Biochemist: What surface does our binder cover on this bacterial protein from the family of mannosyltransferase OCH1 and related enzymes?

The target is: MIPKIIHYCWFGRSPLSELTKQCIASWEKYCPEYKIIRWDENNVDLNSCSFVRQAYKEKKWAFVSDYVRLKVVNEYGGIYLDTDVELIKPLDDLLIYPAYIGL

The starting 94-residue minibinder is: MSNEKFVKFLKDIIDILSKMEKEKGDSKEILKVMKEFEEEVLKEMPKSSFGNEPPEVIEFQELMLKHYENGKLSIKEMIRILKMLVEFLLKLFQ

Modelled complex:
Amino acid sequence: MIPKIIHYCWFGRSPLSELTKQCIASWEKYCPEYKIIRWDENNVDLNSCSFVRQAYKEKKWAFVSDYVRLKVVNEYGGIYLDTDVELIKPLDDLLIYPAYIGL
Amino acid sequence: MSNEKFVKFLKDIIDILSKMEKEKGDSKEILKVMKEFEEEVLKEMPKSSFGNEPPEVIEFQELMLKHYENGKLSIKEMIRILKMLVEFLLKLFQ
Repeated sequence: MIPKIIHYCWFGRSPLSELTKQCIASWEKYCPEYKIIRWDENNVDLNSCSFVRQAYKEKKWAFVSDYVRLKVVNEYGGIYLDTDVELIKPLDDLLIYPAYIGL
Repeated sequence: MSNEKFVKFLKDIIDILSKMEKEKGDSKEILKVMKEFEEEVLKEMPKSSFGNEPPEVIEFQELMLKHYENGKLSIKEMIRILKMLVEFLLKLFQ
């Protein structure tokens, strides 16, 4: 059983965009049993891997997010959603599809 | 100096990964590239004052493979993420 956790990343210390807020609201609406975890500078140890630390200094947010995503999904289970993904139905209907389908 | 050969290798890998993105490379192709990348990182990657140690790079690639083997990472995602890693490394050594 996959843990009912949705992970997302938001690096760069900027406020969430209105589009991102809308996407997260769709996750809350369609997946009320899921815990939604934001990963950012306040809860990620960006100094644990030297090339990730350097990538952060160079403002490579997408790369940092990919690194963190792989680490946290490996450690805690659950699923990762990009912050531009708006759901239109529950994720439980989607979890029977292979990951290569691209959610 | 010693970076030039490694930089050339990284540029070649980026070109291969870019073609795979456009032409929908398969698992055999990406796994071959990942093996070549690992071998070259272990043998030739210059030590950097920024702490870009070969074990950290290899560990990240092995993490990608683990997710792929567990059905949690698609071939398309592996190509994209590996390309981003290689592009970042290229910037560190240019």

Structural biologist: It covers a mostly helical patch, where the target's Phe51, Phe63, Tyr67 and Leu70 offer a hydrophobic surface beside the charged Asp66 and Arg69. The binder lays its third and fourth helices across it. All structures and binding changes here are computed predictions, not laboratory measurements.

Biochemist: How does Glu59Asp+Leu63Val+Leu85Gln alter the way the binder recognises the target?

Structural biologist: Predicted recognition worsens sharply. In the parent sequence, our best design so far, Leu63 rests against the target's Leu70, Lys71 and Asn74, and Leu85 against its Phe51 and Phe63, while Glu59 only grazes its Lys71. The mutant has no reliable placement. Shortening one leucine and making the other polar may weaken packing from both helices.

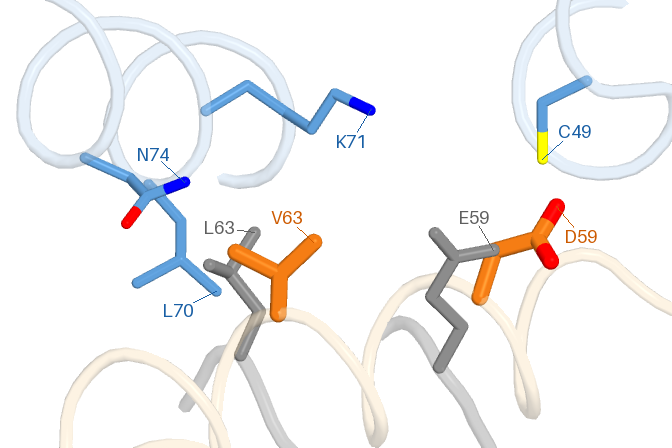
Leu63Val and Glu59Asp are shown with old side chains gray, new ones orange, and target Leu70, Lys71 and Asn74 blue. Throughout, dashed lines are the polar contacts of just the one model drawn; the text counts only contacts that most of the models share.

Biochemist: Does Phe60Glu+Leu63Tyr+Glu77Tyr leave binding unchanged?

Structural biologist: No, predicted binding falls steeply, leaving the new contacts uncertain. The binder's Phe60, on helix three, normally nestles among target Phe51, Phe63, Tyr67 and Leu70, where burying a charge would probably be costly. Replacing Glu77 also removes the acid that pairs with target Arg69.

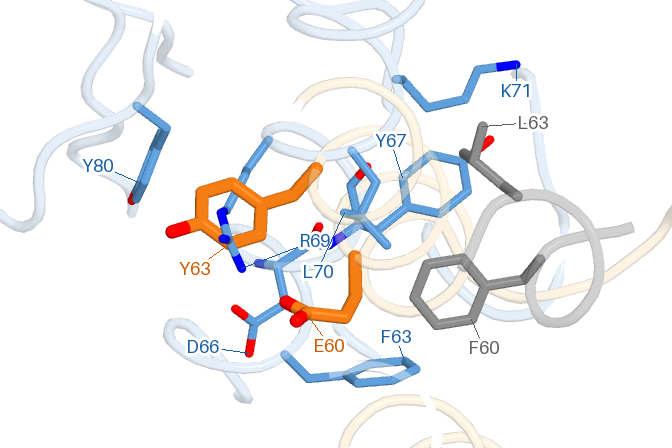
Phe60Glu and Leu63Tyr are overlaid on the parent's pose near target Phe63, Tyr67 and Leu70.

Biochemist: Does the Phe50Tyr+Glu56Trp+Lys91Arg mutant hold on more tightly?

Structural biologist: Seemingly not; its modelled grip loosens. Binder Glu56 hydrogen-bonds to the side chain and backbone of target Ser50, whereas tryptophan just lies against target Cys49 and Phe51. That loss may outweigh the gains, which include a backbone hydrogen bond from Tyr50 to target Ser50 and a salt bridge from Arg91 to target Glu58.

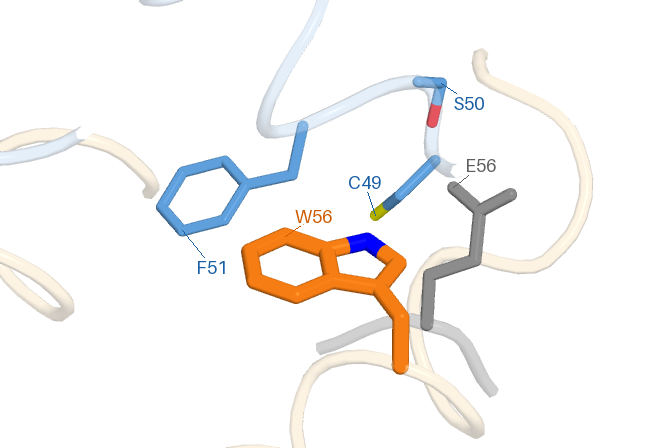
Glu56Trp appears beside target Cys49, Ser50 and Phe51.

Biochemist: What does Phe50Arg+Leu73Phe+Ser74Ala+Glu77Asn do to recognition?

Structural biologist: It worsens in the prediction. At binder loop position 73, phenylalanine keeps leucine's contact with target Leu70 and adds Arg69, but Asn77 gives up the salt bridge to that arginine. Binder positions 50 and 74 make little or no contact either way, so the lost charge pair is a plausible cause.

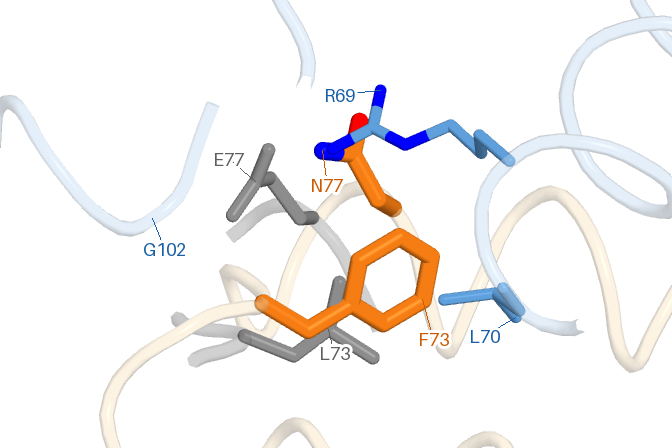
Leu73Phe and Glu77Asn are drawn with target Arg69 and Leu70.

Biochemist: Is binding the same with Glu56Pro+Phe60Met+Ile81Val?

Structural biologist: No, computed binding drops greatly, and no dependable arrangement emerges. Proline cannot reproduce Glu56's hydrogen bonds to target Ser50, methionine lacks Phe60's ring for the aromatic patch, and valine shortens a side chain that meets target Asp66. Any of these could contribute.

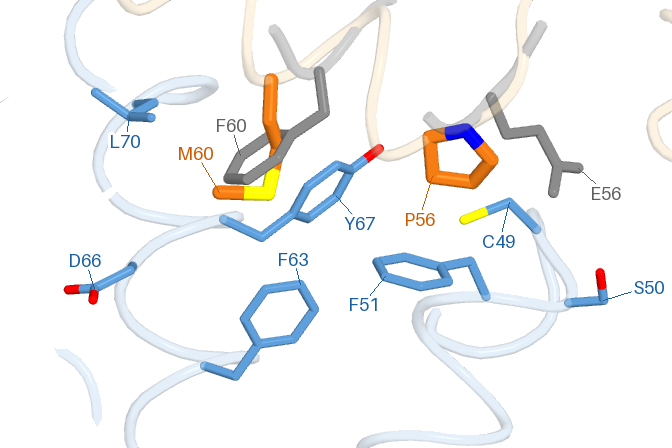
Phe60Met and Glu56Pro appear with target Ser50, Phe51, Phe63 and Tyr67.

Biochemist: Does Glu53Leu+Glu56Leu+Arg80His tighten the hold?

Structural biologist: Seemingly not; the predicted hold is far weaker, with no clear docking position. Binder Glu53 only brushes target Ser50, but Glu56 hydrogen-bonds to it, and Arg80 forms a salt bridge with target Asp66. Leucine and a mostly neutral histidine are probably poor replacements for those polar partners.

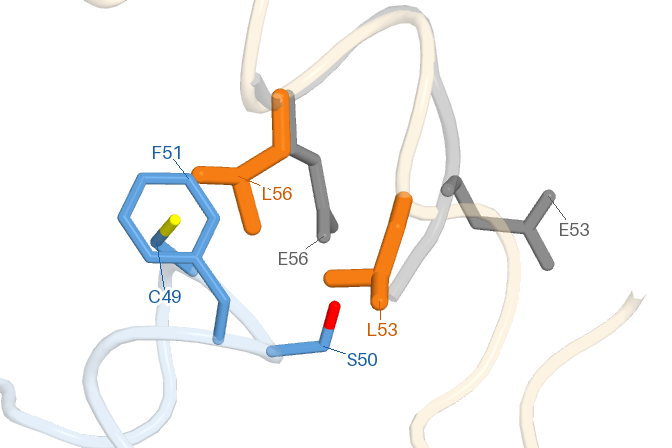
Glu56Leu and Glu53Leu are superimposed on the parent's pose beside target Cys49, Ser50 and Phe51.

Biochemist: How does recognition respond to Glu56Tyr+Leu63Phe+Ser74Gln?

Structural biologist: It is predicted to worsen severely, and the mutant's contacts cannot be trusted. Binder Ser74 has no stable contact to lose. However, Glu56's hydrogen-bonding carboxylate goes again, and a rigid ring may fit poorly where Leu63 meets the target's Leu70, Lys71 and Asn74.

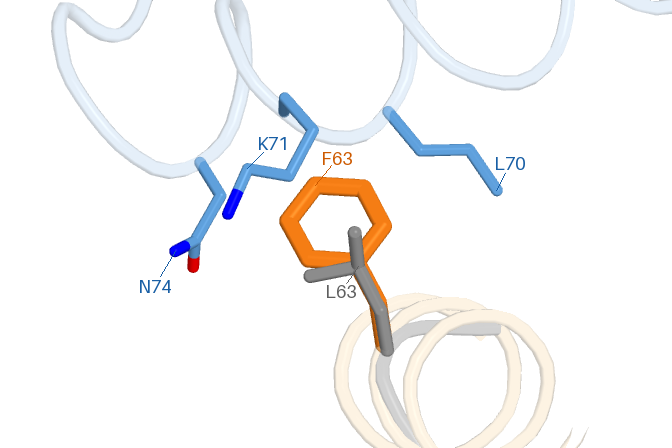
Leu63Phe is shown with target Leu70, Lys71 and Asn74.

Biochemist: Does Glu53Gln+His67Met+Ile81Met leave binding unchanged?

Structural biologist: No, predicted binding goes up, and this becomes the parent sequence. Met67 gives up histidine's hydrogen bond to the backbone of target Leu70 and lies against that leucine and target Val73. Met81 extends isoleucine's contact with target Asp66 to Arg69 and Leu70. Binder Gln53 stays marginal, and Leu73 eases off target Leu70. Flexible methionines may cover this nonpolar spot better, though neither is tested alone.

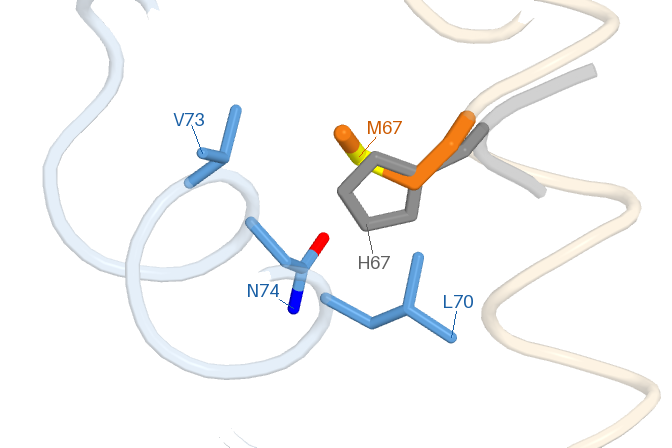
His67Met appears beside target Leu70, Val73 and Asn74.

Biochemist: Does the Glu77Asp+Phe88Val+Lys91Ile mutant grip more tightly?

Structural biologist: Seemingly not; its computed grip stays similar, so the parent sequence stands. The shorter Asp77 loses the salt bridge to target Arg69, and Ile91 trades a salt bridge with target Glu58 for packing. Val88 keeps phenylalanine's partners except target Lys60. Added contacts, from Leu73 to target Leu70 and Leu92 to target Gln54, may offset the losses.

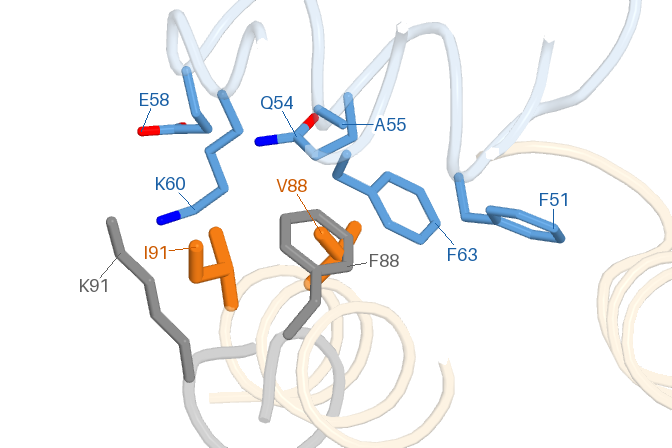
Phe88Val and Lys91Ile are drawn with target Phe51, Gln54, Glu58 and Lys60.

Biochemist: How does Asn52His+Phe60Tyr+Leu73Phe+Leu89Tyr affect recognition?

Structural biologist: Modelled recognition is much poorer, without a credible bound position. Of these binder residues, only Phe60 is closely engaged in the parent sequence. Its hydrophobic surroundings may not accommodate tyrosine's hydroxyl, although the other substitutions could also matter.

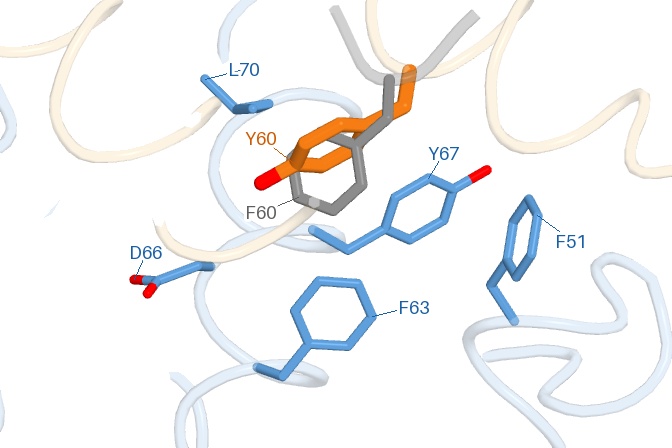
Phe60Tyr is shown with target Phe51, Phe63, Tyr67 and Leu70.

Biochemist: Does binding stay the same with Gly25Val+Phe88Val+Leu92Met?

Structural biologist: No, it is predicted to rise, and all three substitutions enter the parent sequence. Near the end of helix four, Leu92 only skims the target, whereas Met92 settles against its Ser50, Phe51 and Gln54. Val88 still meets target Phe51, Gln54, Ala55 and Phe63, and binder position 25 stays off the interface. Methionine's reach beside a smaller neighbour may explain the gain.

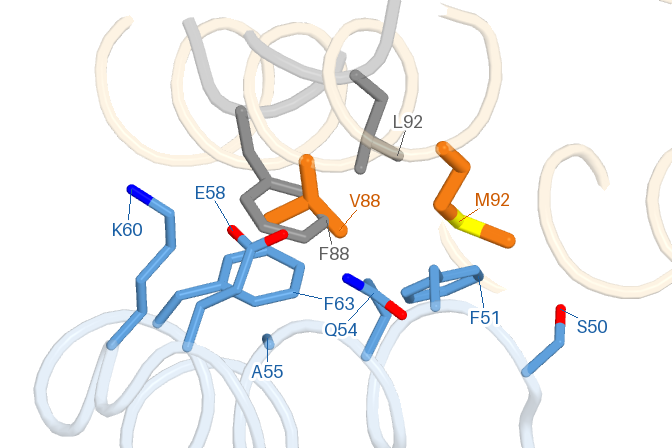
Phe88Val and Leu92Met appear with target Ser50, Phe51, Gln54 and Phe63.

Biochemist: Does Val57Asn+Met64Phe+Leu89Arg give a firmer hold?

Structural biologist: Apparently not; the predicted grip loosens drastically, leaving the placement unresolved. In the parent sequence, Val57 contacts target Phe51, Leu89 grazes it, and Met64 leans on target Leu70. Polar and charged groups probably suit that aromatic ring poorly, and phenylalanine may crowd the leucine.

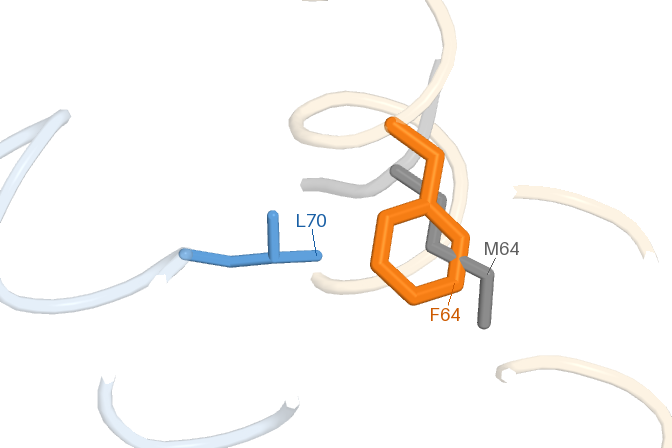
Met64Phe is overlaid on the parent's pose beside target Leu70.

Biochemist: What happens to recognition with Gln53Arg+Leu73Tyr+Leu89Glu?

Structural biologist: Computed recognition deteriorates greatly, with no trustworthy complex. Binder Leu73 rests on target Leu70, while Gln53 and Leu89 lightly touch target Ser50 and Phe51, respectively. A charge near Phe51 may again be unwelcome, but these modest contacts do not readily explain so large a loss.

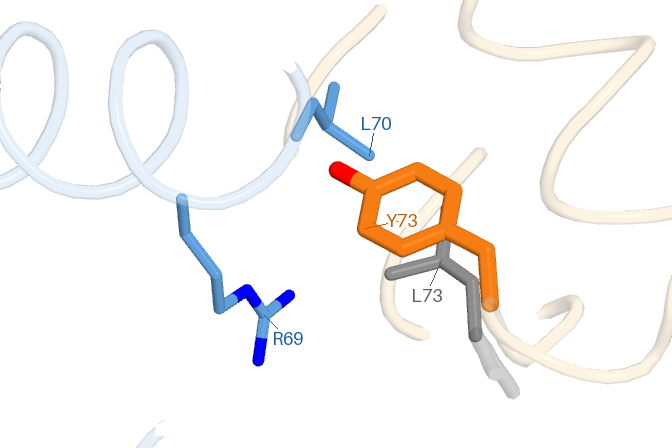
Leu73Tyr is drawn with target Arg69 and Leu70.

Biochemist: Is binding unaffected by Lys72Trp+Glu77Leu+Met81Lys?

Structural biologist: No, expected binding plunges, and the new geometry is uncertain. Binder Lys72 is peripheral, but Glu77 pairs with target Arg69, and Met81 lies across target Asp66, Arg69 and Leu70. Removing the acid while adding lysine could turn attraction to that arginine into repulsion.

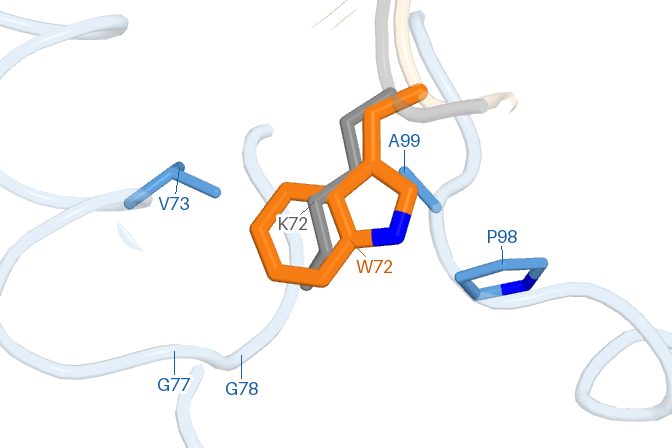
Lys72Trp appears with target Val73, Gly78, Pro98 and Ala99.

Biochemist: Does the Lys72Glu+Glu77Leu+Lys91Ala mutant cling more tightly?

Structural biologist: Seemingly not; its predicted grip loosens. Leu77 cannot keep the salt bridge to target Arg69, and Ala91 loses lysine's packing against target Glu58, while binder position 72 remains peripheral. Val88 and Met92 also lose contact with target Gln54 and Ser50, respectively, suggesting that helix four is less well seated.

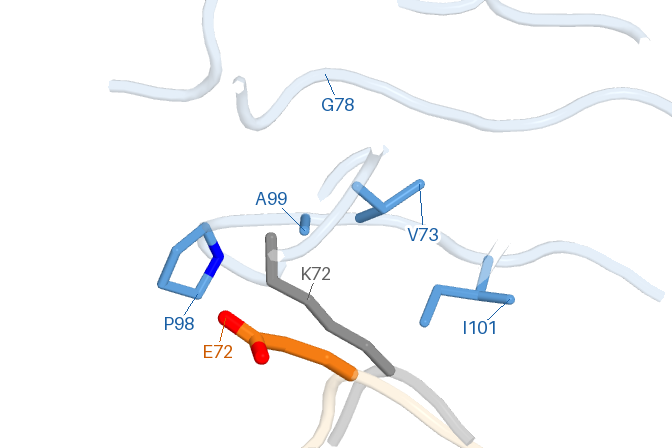
Lys72Glu is shown with target Val73, Pro98 and Ile101.

Biochemist: How does Asp15Lys+Pro55Gln+Glu59Asp+Met84Gly alter recognition?

Structural biologist: Predicted recognition improves, and these substitutions are kept. Binder positions 15, 55 and 59 have no persistent target contact before or after. Met84 presses against target Ala62 and Phe63, whereas glycine hardly reaches Phe63. The contacts do not explain the gain; perhaps less bulk lets helix four settle better.

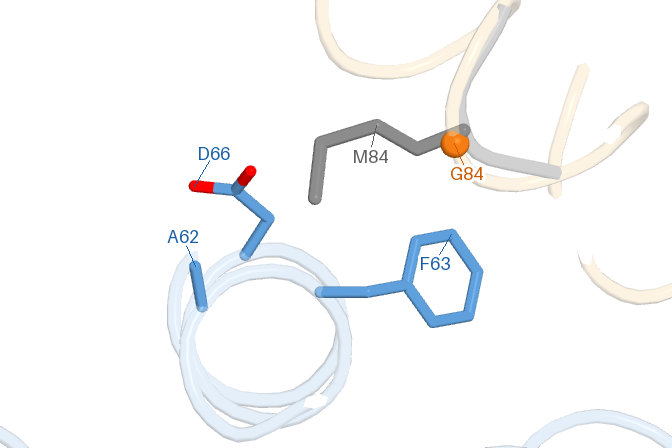
Met84Gly appears beside target Ala62, Phe63 and Asp66.

Biochemist: Which design comes out best overall?

Structural biologist: That last mutant, predicted to bind far better than the start. It combines Glu53Gln+His67Met+Ile81Met, Gly25Val+Phe88Val+Leu92Met and Asp15Lys+Pro55Gln+Glu59Asp+Met84Gly.

Its sequence is: MSNEKFVKFLKDIIKILSKMEKEKVDSKEILKVMKEFEEEVLKEMPKSSFGNQPQEVIDFQELMLKMYENGKLSIKEMIRMLKGLVEVLLKMFQ

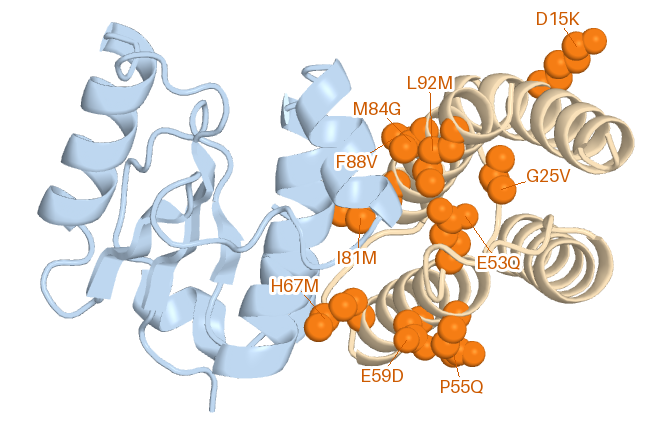
The final complex shows the target in pale blue and the binder in pale orange, with side chains that differ from the start as orange spheres.

Biochemist: So what does this target want from a binder?

Structural biologist: The predictions favor a hydrophobic centre, with binder Phe60 among the target's aromatic rings. The binder's aliphatic Val57, Leu85 and Val88, together with Met92, surround target Phe51, while its Leu63, Leu73 and flexible methionines at 64, 67 and 81 cover target Leu70. Around that centre they favor matched polar partners: Glu56 for target Ser50, Glu77 for target Arg69, and Arg80 for target Asp66.

They argue against replacing binder Phe60 or Glu56, putting aromatic rings at 63, or adding polar or charged groups at 57, 81, 85 and 89. Mutants without an acid at 77 also fare worse, though one with aspartate holds level. Because the substitutions always come in groups, each single-position preference remains an inference.